# Mutating a minibinder against RlpA

The target was the bacterial endolytic peptidoglycan transglycosylase RlpA.

Target sequence: MASFYSDRFQGATTASGEPFDQQALTAAHPSLPFGTKVLVTRPDTGQEVEVMINDRGPFVKGRVIDLSKRAARALGMIRRGTAPVMITLVD

Starting binder sequence: QPLPEYGQASYGQARDQLEEVYRESEGRRARLIRRAMRLAEKLSRDPNPSDADKRLFARLMRELFQ

This is the structural model for those sequences.
Amino acid sequence: MASFYSDRFQGATTASGEPFDQQALTAAHPSLPFGTKVLVTRPDTGQEVEVMINDRGPFVKGRVIDLSKRAARALGMIRRGTAPVMITLVD
Amino acid sequence: QPLPEYGQASYGQARDQLEEVYRESEGRRARLIRRAMRLAEKLSRDPNPSDADKRLFARLMRELFQ
């Protein structure tokens, strides 16, 4: 399952040291190196988005990635809040 | 001492995710989650959090999710 950041975190420092930006195509992952590009795919709709890992998390069981709002919008998941996803490395 | 893996945004997301789990919990577990939520909120607002607070948060999360 993927989720996305609340707007209140806009500008807050991510684990990579970069400010979080809801309009950037970025994500949090528990362990992938910062700067890693991944393709996030919704298997139920076929929607996809490429993001760069710049933060750590999610912190709860059953979540694999937290997305910026722009990335979540590209996956059509804003209204539902969470969605099943698959993650593949781009490089 | 290695640099912390988490930033202010990371801890803030943890607080929100703990709130979701809190809503489905009761008793001692709910009290423990609420303590973890308050610590995560503190860490999310602290530009230079102490190592003690970071370690305590990590211990609470292990207890809750292991």
């Amino acid at each position: 399952m993927a989720s996305f950041y609340s707007d209140r975190f806009q500008g807050a420092t991510t684990a990579s040291g970069e400010p979080f930006d809801q309009q950037a195509l970025t994500a949090a992952h528990p362990s992938l190196p910062f700067g890693t590009k991944v393709l996030v795919t919704r298997p139920d709709t076929g929607q996809e988005v490429e993001v760069m890992i710049n933060d750590r998390g999610p912190f709860v069981k059953g979540r694999v990635i937290d997305l910026s709002k722009r990335a979540a919008r590209a996956l059509g998941m804003i209204r539902r809040g969470t969605a099943p996803v698959m993650i593949t490395l781009v490089d | 001492q290695p640099l912390p893996e988490y930033g202010q945004a990371s801890y803030g997301q943890a607080r929100d995710q703990l709130e979701e789990v809190y809503r489905e919990s009761e008793g001692r577990r709910a009290r423990l989650i609420r303590r973890a939520m308050r610590l995560a909120e503190k860490l999310s607002r602290d530009p230079n959090p102490s190592d003690a607070d970071k370690r305590l948060f990590a211990r609470l999360m292990r207890e809750l999710f292991q």

All structures and binding outcomes here were computed, not measured in experiments.

## Helix 1 and the loop leading into it

The first mutant, Q17D in helix 1, was expected to be a weaker binder than the starting design. Gln17 had rested against the target's Pro58 and Val60 while hydrogen bonding to Asp66 and the backbone of Phe59. The shorter aspartate kept Val60 and gained a salt bridge to target Arg63, but it lost the hydrogen bonds and brought a negative charge close to Asp66. Those costs probably outweighed the new ion pair, and the starting design remained the current lead.

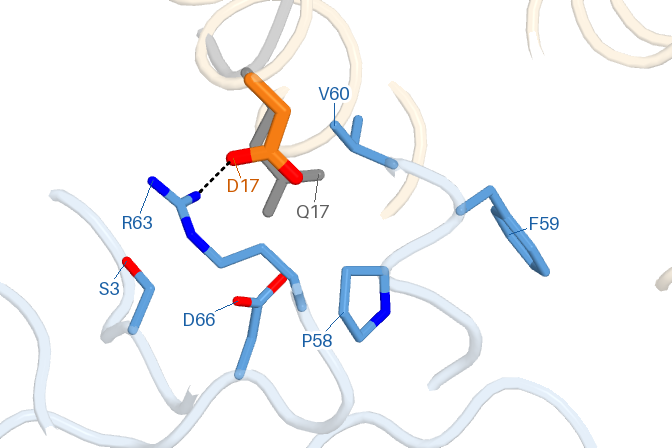
Q17D, with the old side chain in gray, the new one in orange, and target residues including Val60, Arg63 and Asp66 in blue. Throughout, dashed lines are the polar contacts of just the one model drawn; the text goes by what most predictions agree on, which may be fewer bonds.

Y6H, in the loop before helix 1, also gave what was expected to be a weaker binder. Tyr6 had lain against the target's Arg56 and Phe59, whereas the histidine could not be placed reliably. A tyrosine ring offers a broad surface to both arginine and aromatic neighbors, and the smaller, more polar imidazole may have covered them poorly.

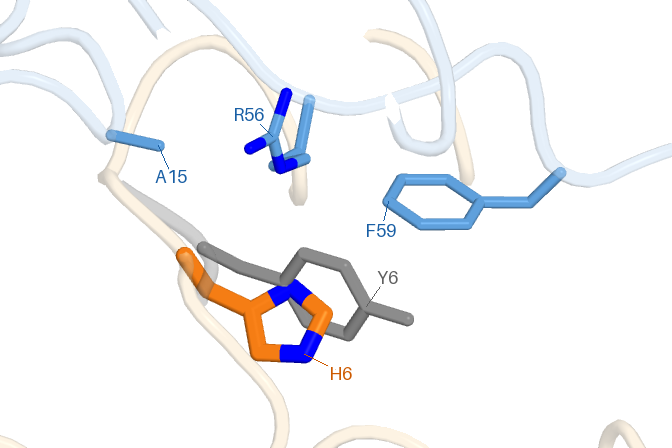
Y6H beside target residues Ala15, Arg56 and Phe59.

With Q13N+Q17I, both in helix 1, the design was expected to be a far weaker binder. Gln13 had leaned on the target's Tyr5 and Phe9, and Gln17 had supplied hydrogen bonds that an isoleucine side chain cannot make. Asparagine may also have been too short to reach the aromatic rings. No dependable bound arrangement emerged, so the blame could not be divided between the mutations.

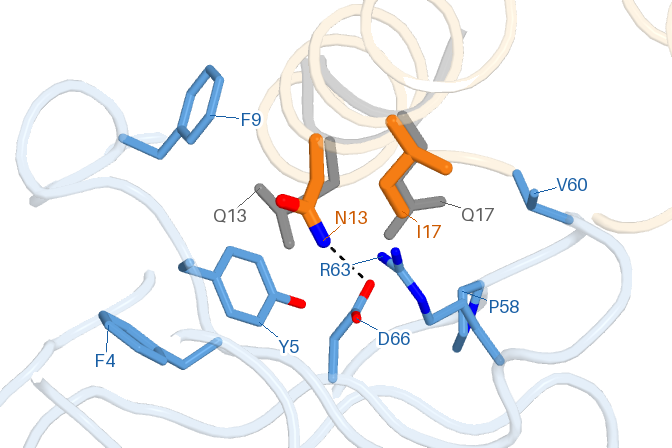
Q13N+Q17I with target residues including Tyr5, Phe9, Val60 and Asp66.

A9M, near the start of helix 1, was likewise expected to make a much weaker binder. Ala9 had sat against target Ala12, with its backbone hydrogen bonded to that of target Thr13. Main chains that approach so closely may leave little room for a long side chain, although the methionine's position was too uncertain to demonstrate a clash.

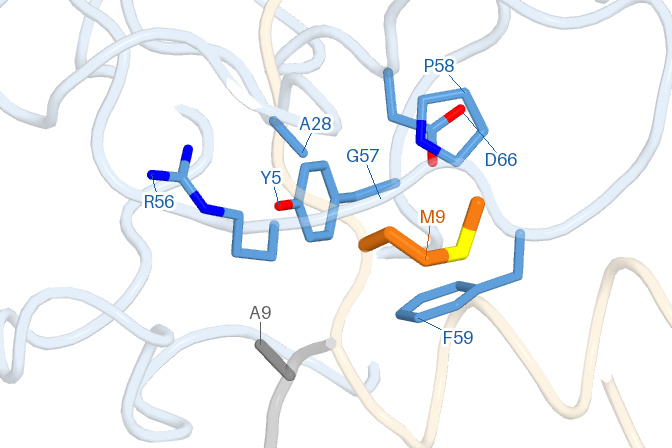
A9M overlaid on the earlier design's pose, with target residues including Tyr5, Arg56, Phe59 and Asp66.

The helix 1 pair A14V+Q17H was expected to yield a weaker binder. Ala14 had touched target Phe59, whose backbone also held Gln17, and neither replacement settled into a trustworthy position. Valine could have crowded the ring, or histidine could have missed glutamine's hydrogen bonding geometry. Like the earlier mutants, this one was dropped.

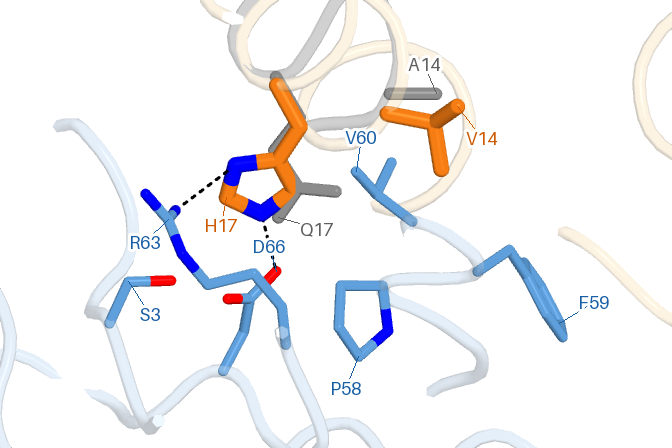
A14V+Q17H near target residues Pro58, Phe59, Val60 and Asp66.

Q13R was expected to be a stronger binder. Arginine preserved the packing against the target's Tyr5 and Phe9, and added a salt bridge to Asp66 and hydrogen bonds to Ser3 and the backbone of Phe4. Its long stem and charged tip appeared to suit a site with aromatic walls and an acidic partner. Elsewhere, binder Ser10 lost contact with target Phe59, and binder Arg15 no longer sat near the like-charged target Arg8. This mutant became the current lead.

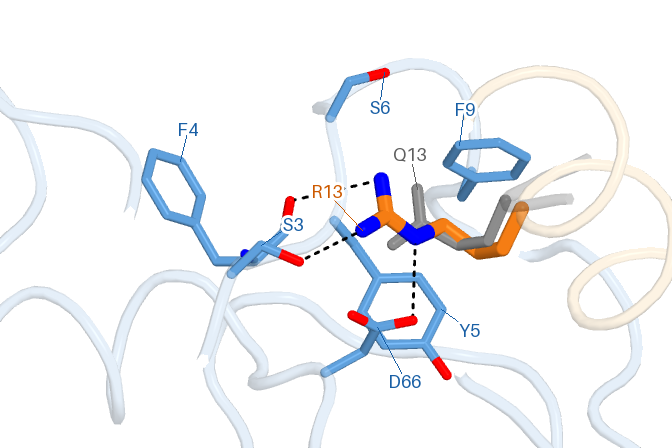
Q13R among target residues Ser3, Phe4, Tyr5, Phe9 and Asp66.

## Helices 2 and 3 and the helix 1 contact face

Adding I33L+K54R, in helices 2 and 3 respectively, produced a design expected to be a stronger binder. Neither position made a lasting contact with RlpA before or after, so the contacts did not explain the gain. These conservative substitutions might have helped the binder's own fold, and they were carried forward together.

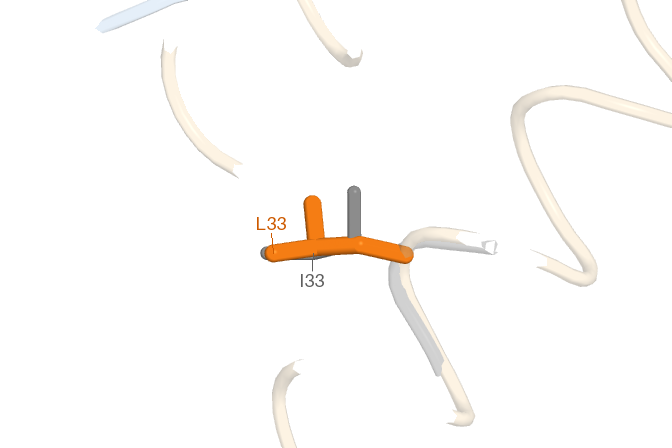
I33L, with no target residue close enough to be drawn.

A far weaker binder was expected from S10P+F65V. Ser10 in helix 1 had hydrogen bonded to target Asp55, while Phe65 in helix 3 only grazed the target's Phe59 and Val60 in the current lead. The mutant's placement was uncertain. Proline removes both the hydroxyl and the backbone NH, which made it a plausible culprit, but the loss of a large hydrophobic side chain could also have mattered.

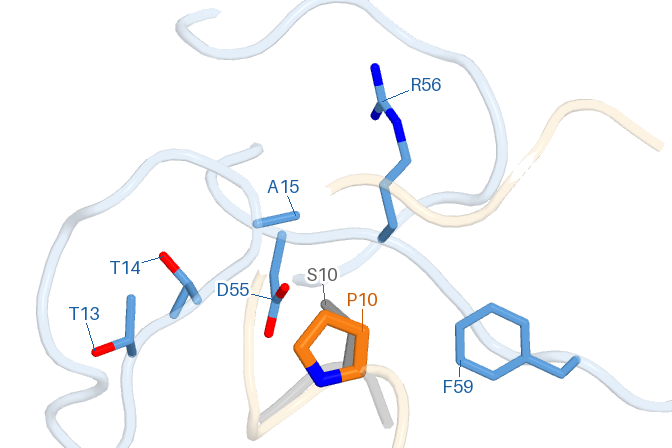
S10P with target residues including Ala15, Asp55, Arg56 and Phe59.

A9E+R13K, too, was expected to be a much weaker binder than the current lead. Neither new side chain could be located with confidence. Glutamate put bulk and charge where Ala9 had fitted against the target's Ala12 and Thr13. Lysine kept the positive charge that Arg13 had offered target Asp66, so the glutamate seemed the likelier problem, though the pair did not isolate it.

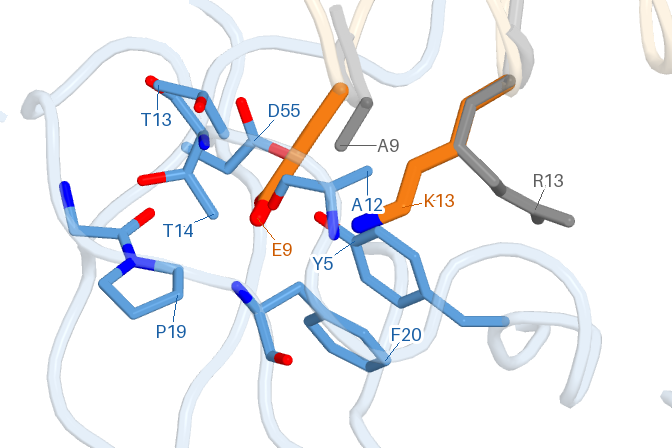
A9E+R13K overlaid on the earlier design's pose, with target residues including Tyr5, Ala12, Thr13 and Asp55.

Y22L, farther along helix 1, left the expected binding about unchanged. Neither tyrosine nor leucine engaged the target consistently, which fitted a position outside the binding face. The current lead kept Tyr22.

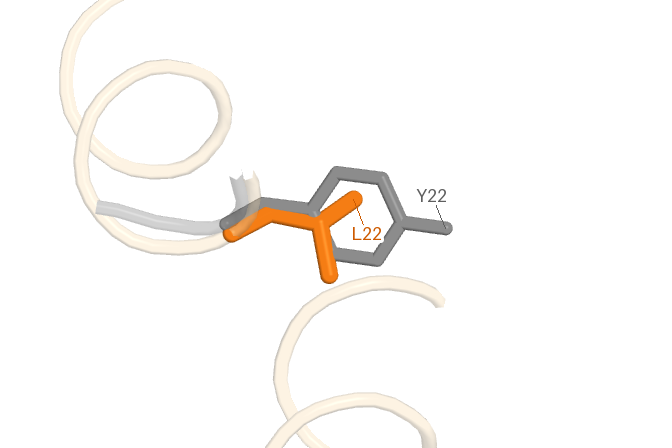
Y22L, with no target residue near enough to appear.

The helix 3 mutant A58V was expected to be a stronger binder and became the current lead. Neither alanine nor valine had a steady target contact. Binder Arg13, however, traded its hydrogen bonds to the target's Ser3 and Phe4 for a salt bridge to Asp55 and a hydrogen bond to the Arg56 backbone. The larger valine may have acted indirectly, by adjusting how the helices sat together.

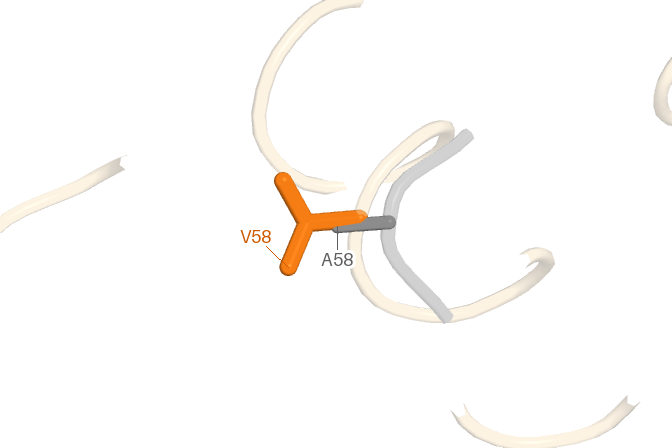
A58V, with no target residue within drawing range.

R55W, also in helix 3, was expected to be neither a stronger nor a weaker binder. Exchanging a charge for a large aromatic ring is a drastic change, but neither residue stayed in touch with RlpA. The mutation was not kept.

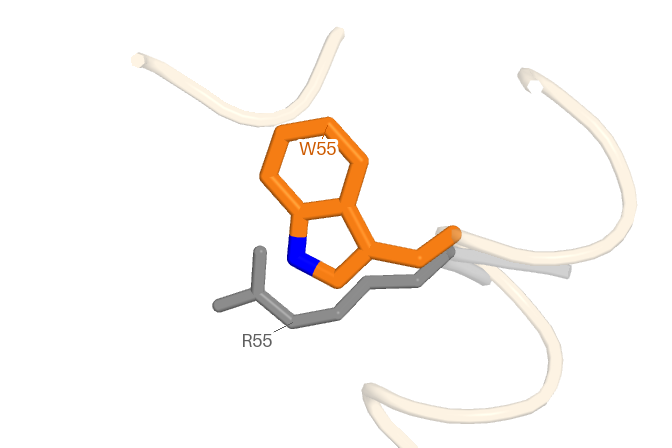
R55W, with no target residue close enough to show.

## The N-terminal loop and the front of helix 1

With E5V in the N-terminal loop, the design was expected to be a stronger binder. Glu5 had only brushed the target's Ala15, Phe34 and Arg56, and valine stayed in similarly light contact with Ala15 and Arg56. No new interaction accounted for the improvement, but Val5 joined the current lead.

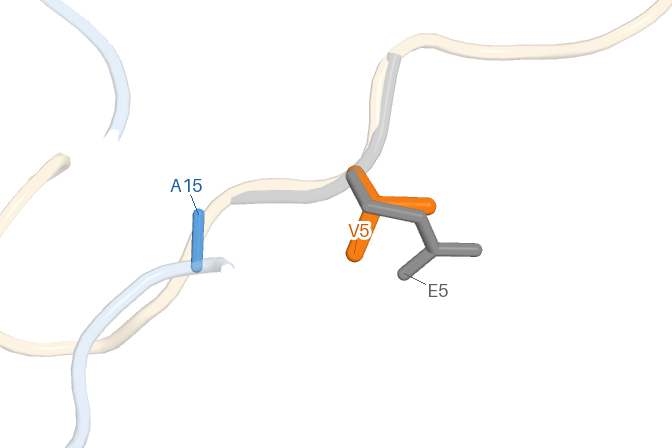
E5V beside target residue Ala15.

R13F was expected to bind about as well as the current lead. Phenylalanine gave up the salt bridges to the target's Asp55 and Asp66 and the hydrogen bond to the Arg56 backbone, and nestled against Phe4, Tyr5, Phe9 and Asp66. Wider packing apparently made up for the lost polar contacts, suggesting that this site did not strictly require a charge. Arg13 stayed.

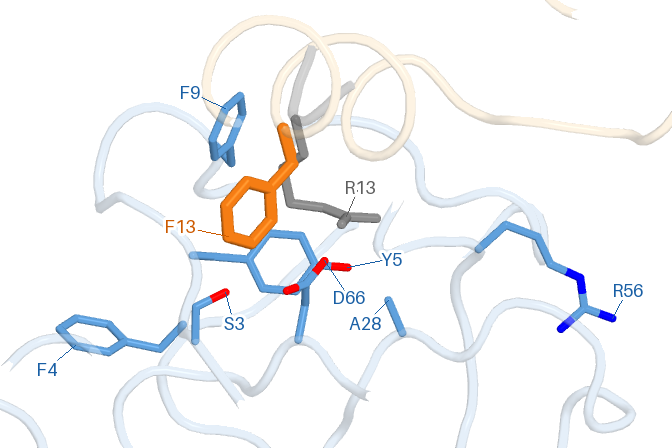
R13F among target residues including Phe4, Tyr5, Phe9 and Asp66.

For A9F+S10Q, the expectation was a far weaker binder. Binder Phe9 reached the target's Phe9 and Ala12, while Gln10 kept serine's contacts with target Asp55 and Phe59 and added Ala15 and the Thr13 backbone. New packing appeared elsewhere too, including binder Leu18 against target Val60. Yet binder positions 8 and 9 lost their main-chain hydrogen bonds to Thr13. The bulkier pair probably pried the backbones apart, at a cost that extra side-chain contacts could not repay.

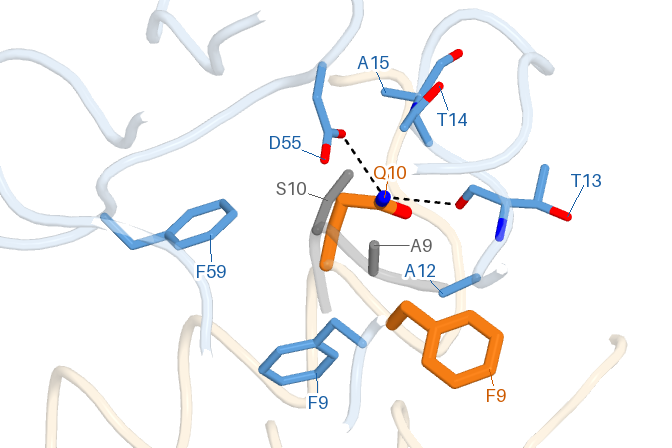
A9F+S10Q with target residues including Phe9, Ala12, Thr13 and Asp55.

Q17V was expected to make a much weaker binder as well. Valine still touched target Val60 but lost Pro58 and the hydrogen bonds to Asp66 and the Phe59 backbone. Binder Val21 also came off Val60, and binder Arg13 let go of the target's Asp55 and Arg56, regaining Ser3 but approaching the positive Arg63. Together with Q17D, this suggested that the position needed both glutamine's reach and its neutral amide.

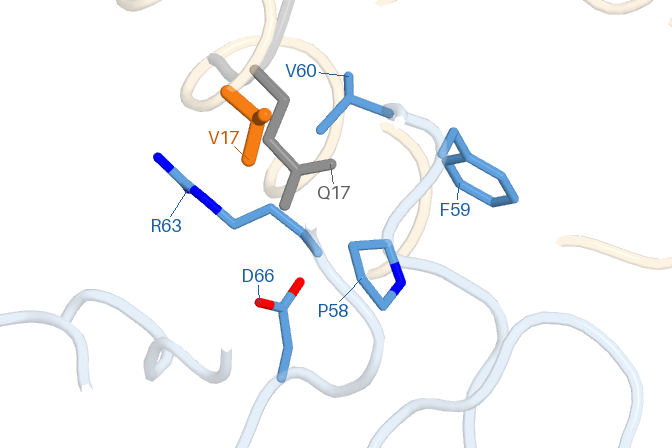
Q17V near target residues Pro58, Phe59, Val60, Arg63 and Asp66.

G7T+S10Q gave a design expected to be a far weaker binder. Gly7 in the loop had skimmed the target's Thr13, Thr14 and Ala15, and Ser10 had engaged Asp55 and Phe59. Neither replacement had a reliable modelled position. Glutamine may have been too large here, or threonine may have restricted a turn that glycine allowed; S10Q was never tested alone.

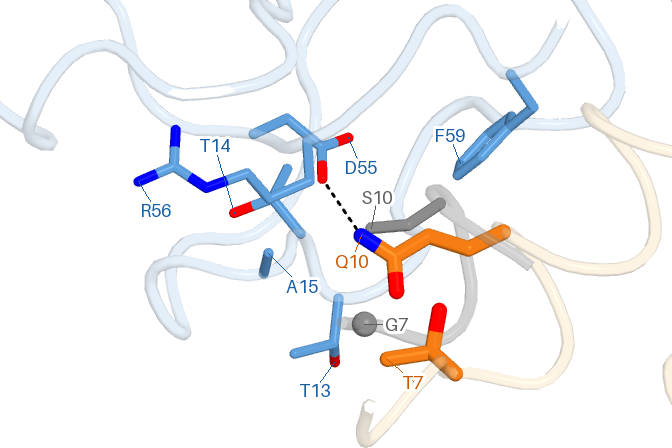
G7T+S10Q with target residues including Thr13, Thr14, Ala15 and Asp55.

S10T+R13K was expected to be a stronger binder, and both mutations entered the current lead. Thr10 retained the hydrogen bond to target Asp55 and the contact with Phe59, adding a hydrogen bond to the Ala15 backbone and packing against Arg56. Lys13 lay against the target's Tyr5, Phe9 and Asp66, and hydrogen bonded to Ser3 and the Phe4 backbone in place of arginine's polar contacts. Binder Gln17, meanwhile, lost its hold on target Pro58 and Phe59. Threonine's extra methyl group plausibly improved the fit while sparing the hydroxyl, but neither mutation could be credited alone.

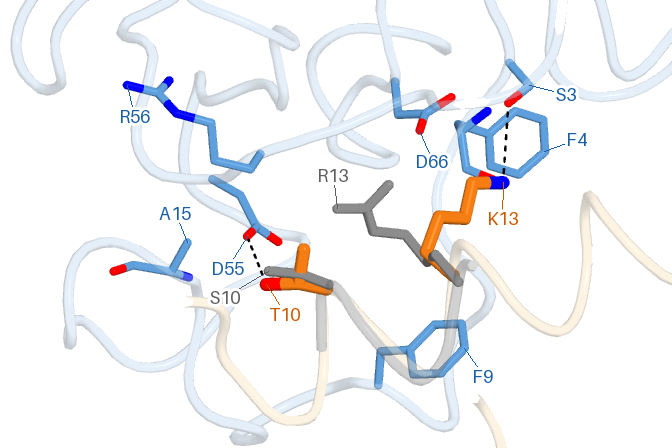
S10T+R13K among target residues including Ser3, Phe4, Ala15, Asp55 and Asp66.

G12V in helix 1 was expected to be a much weaker binder and was discarded. Gly12 had made only glancing contact with the target's Arg8 and Phe9, and the valine could not be positioned with any certainty. A branched side chain probably obstructed the helix's close approach to those residues.

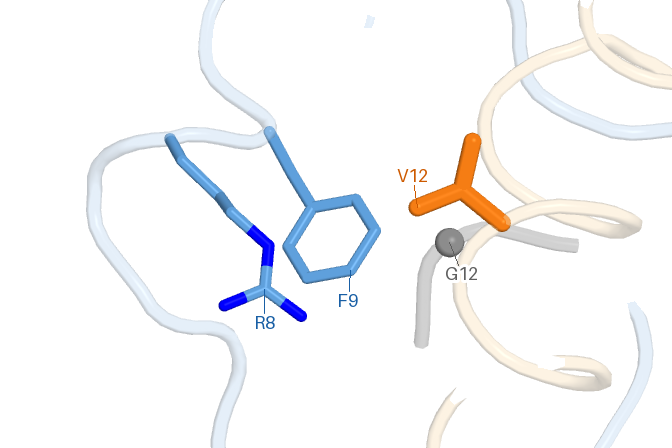
G12V beside target residues Arg8 and Phe9.

## The interface as a whole

The best design carried E5V+S10T+Q13K+I33L+K54R+A58V. It was expected to be a far stronger binder than the starting design, and its interface was predicted with confidence.

Final binder sequence: QPLPVYGQATYGKARDQLEEVYRESEGRRARLLRRAMRLAEKLSRDPNPSDADRRLFVRLMRELFQ

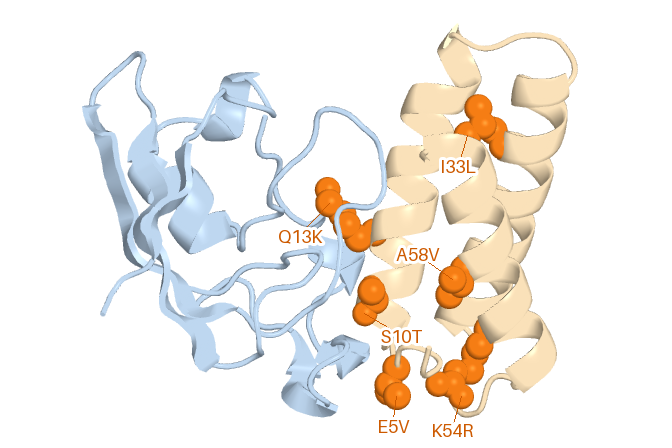
The whole final complex, with the target in pale blue, the binder in pale orange and the side chains that differ from the start as orange spheres.

The predictions favored a binder whose first helix lay close to RlpA, with the backbones of Gln8 and Ala9 bonded to target Thr13. That meant small residues at binder positions 9 and 12, and possibly 7, plus a short hydroxyl side chain at position 10 for target Asp55. Position 13 suited a long or aromatic side chain against the target's Tyr5 and Phe9: arginine, phenylalanine or, alongside Thr10, lysine. At position 17, glutamine hydrogen bonding to target Asp66 fared better than every mutant that replaced it.

Around these positions, the binder's Tyr6, Ala14, Phe57 and Met61 covered target Phe59, and its Val21 and Phe65 covered target Val60. Binder Asp16 and Glu20 paired with the target's Arg8 and Arg63, though neither was mutated. The predictions disfavored bulk at the front of helix 1, histidine in place of Tyr6, and acidic or branched hydrophobic residues at position 17. They were kinder to modest changes, some away from the target, that left the backbone pairing with Thr13 intact.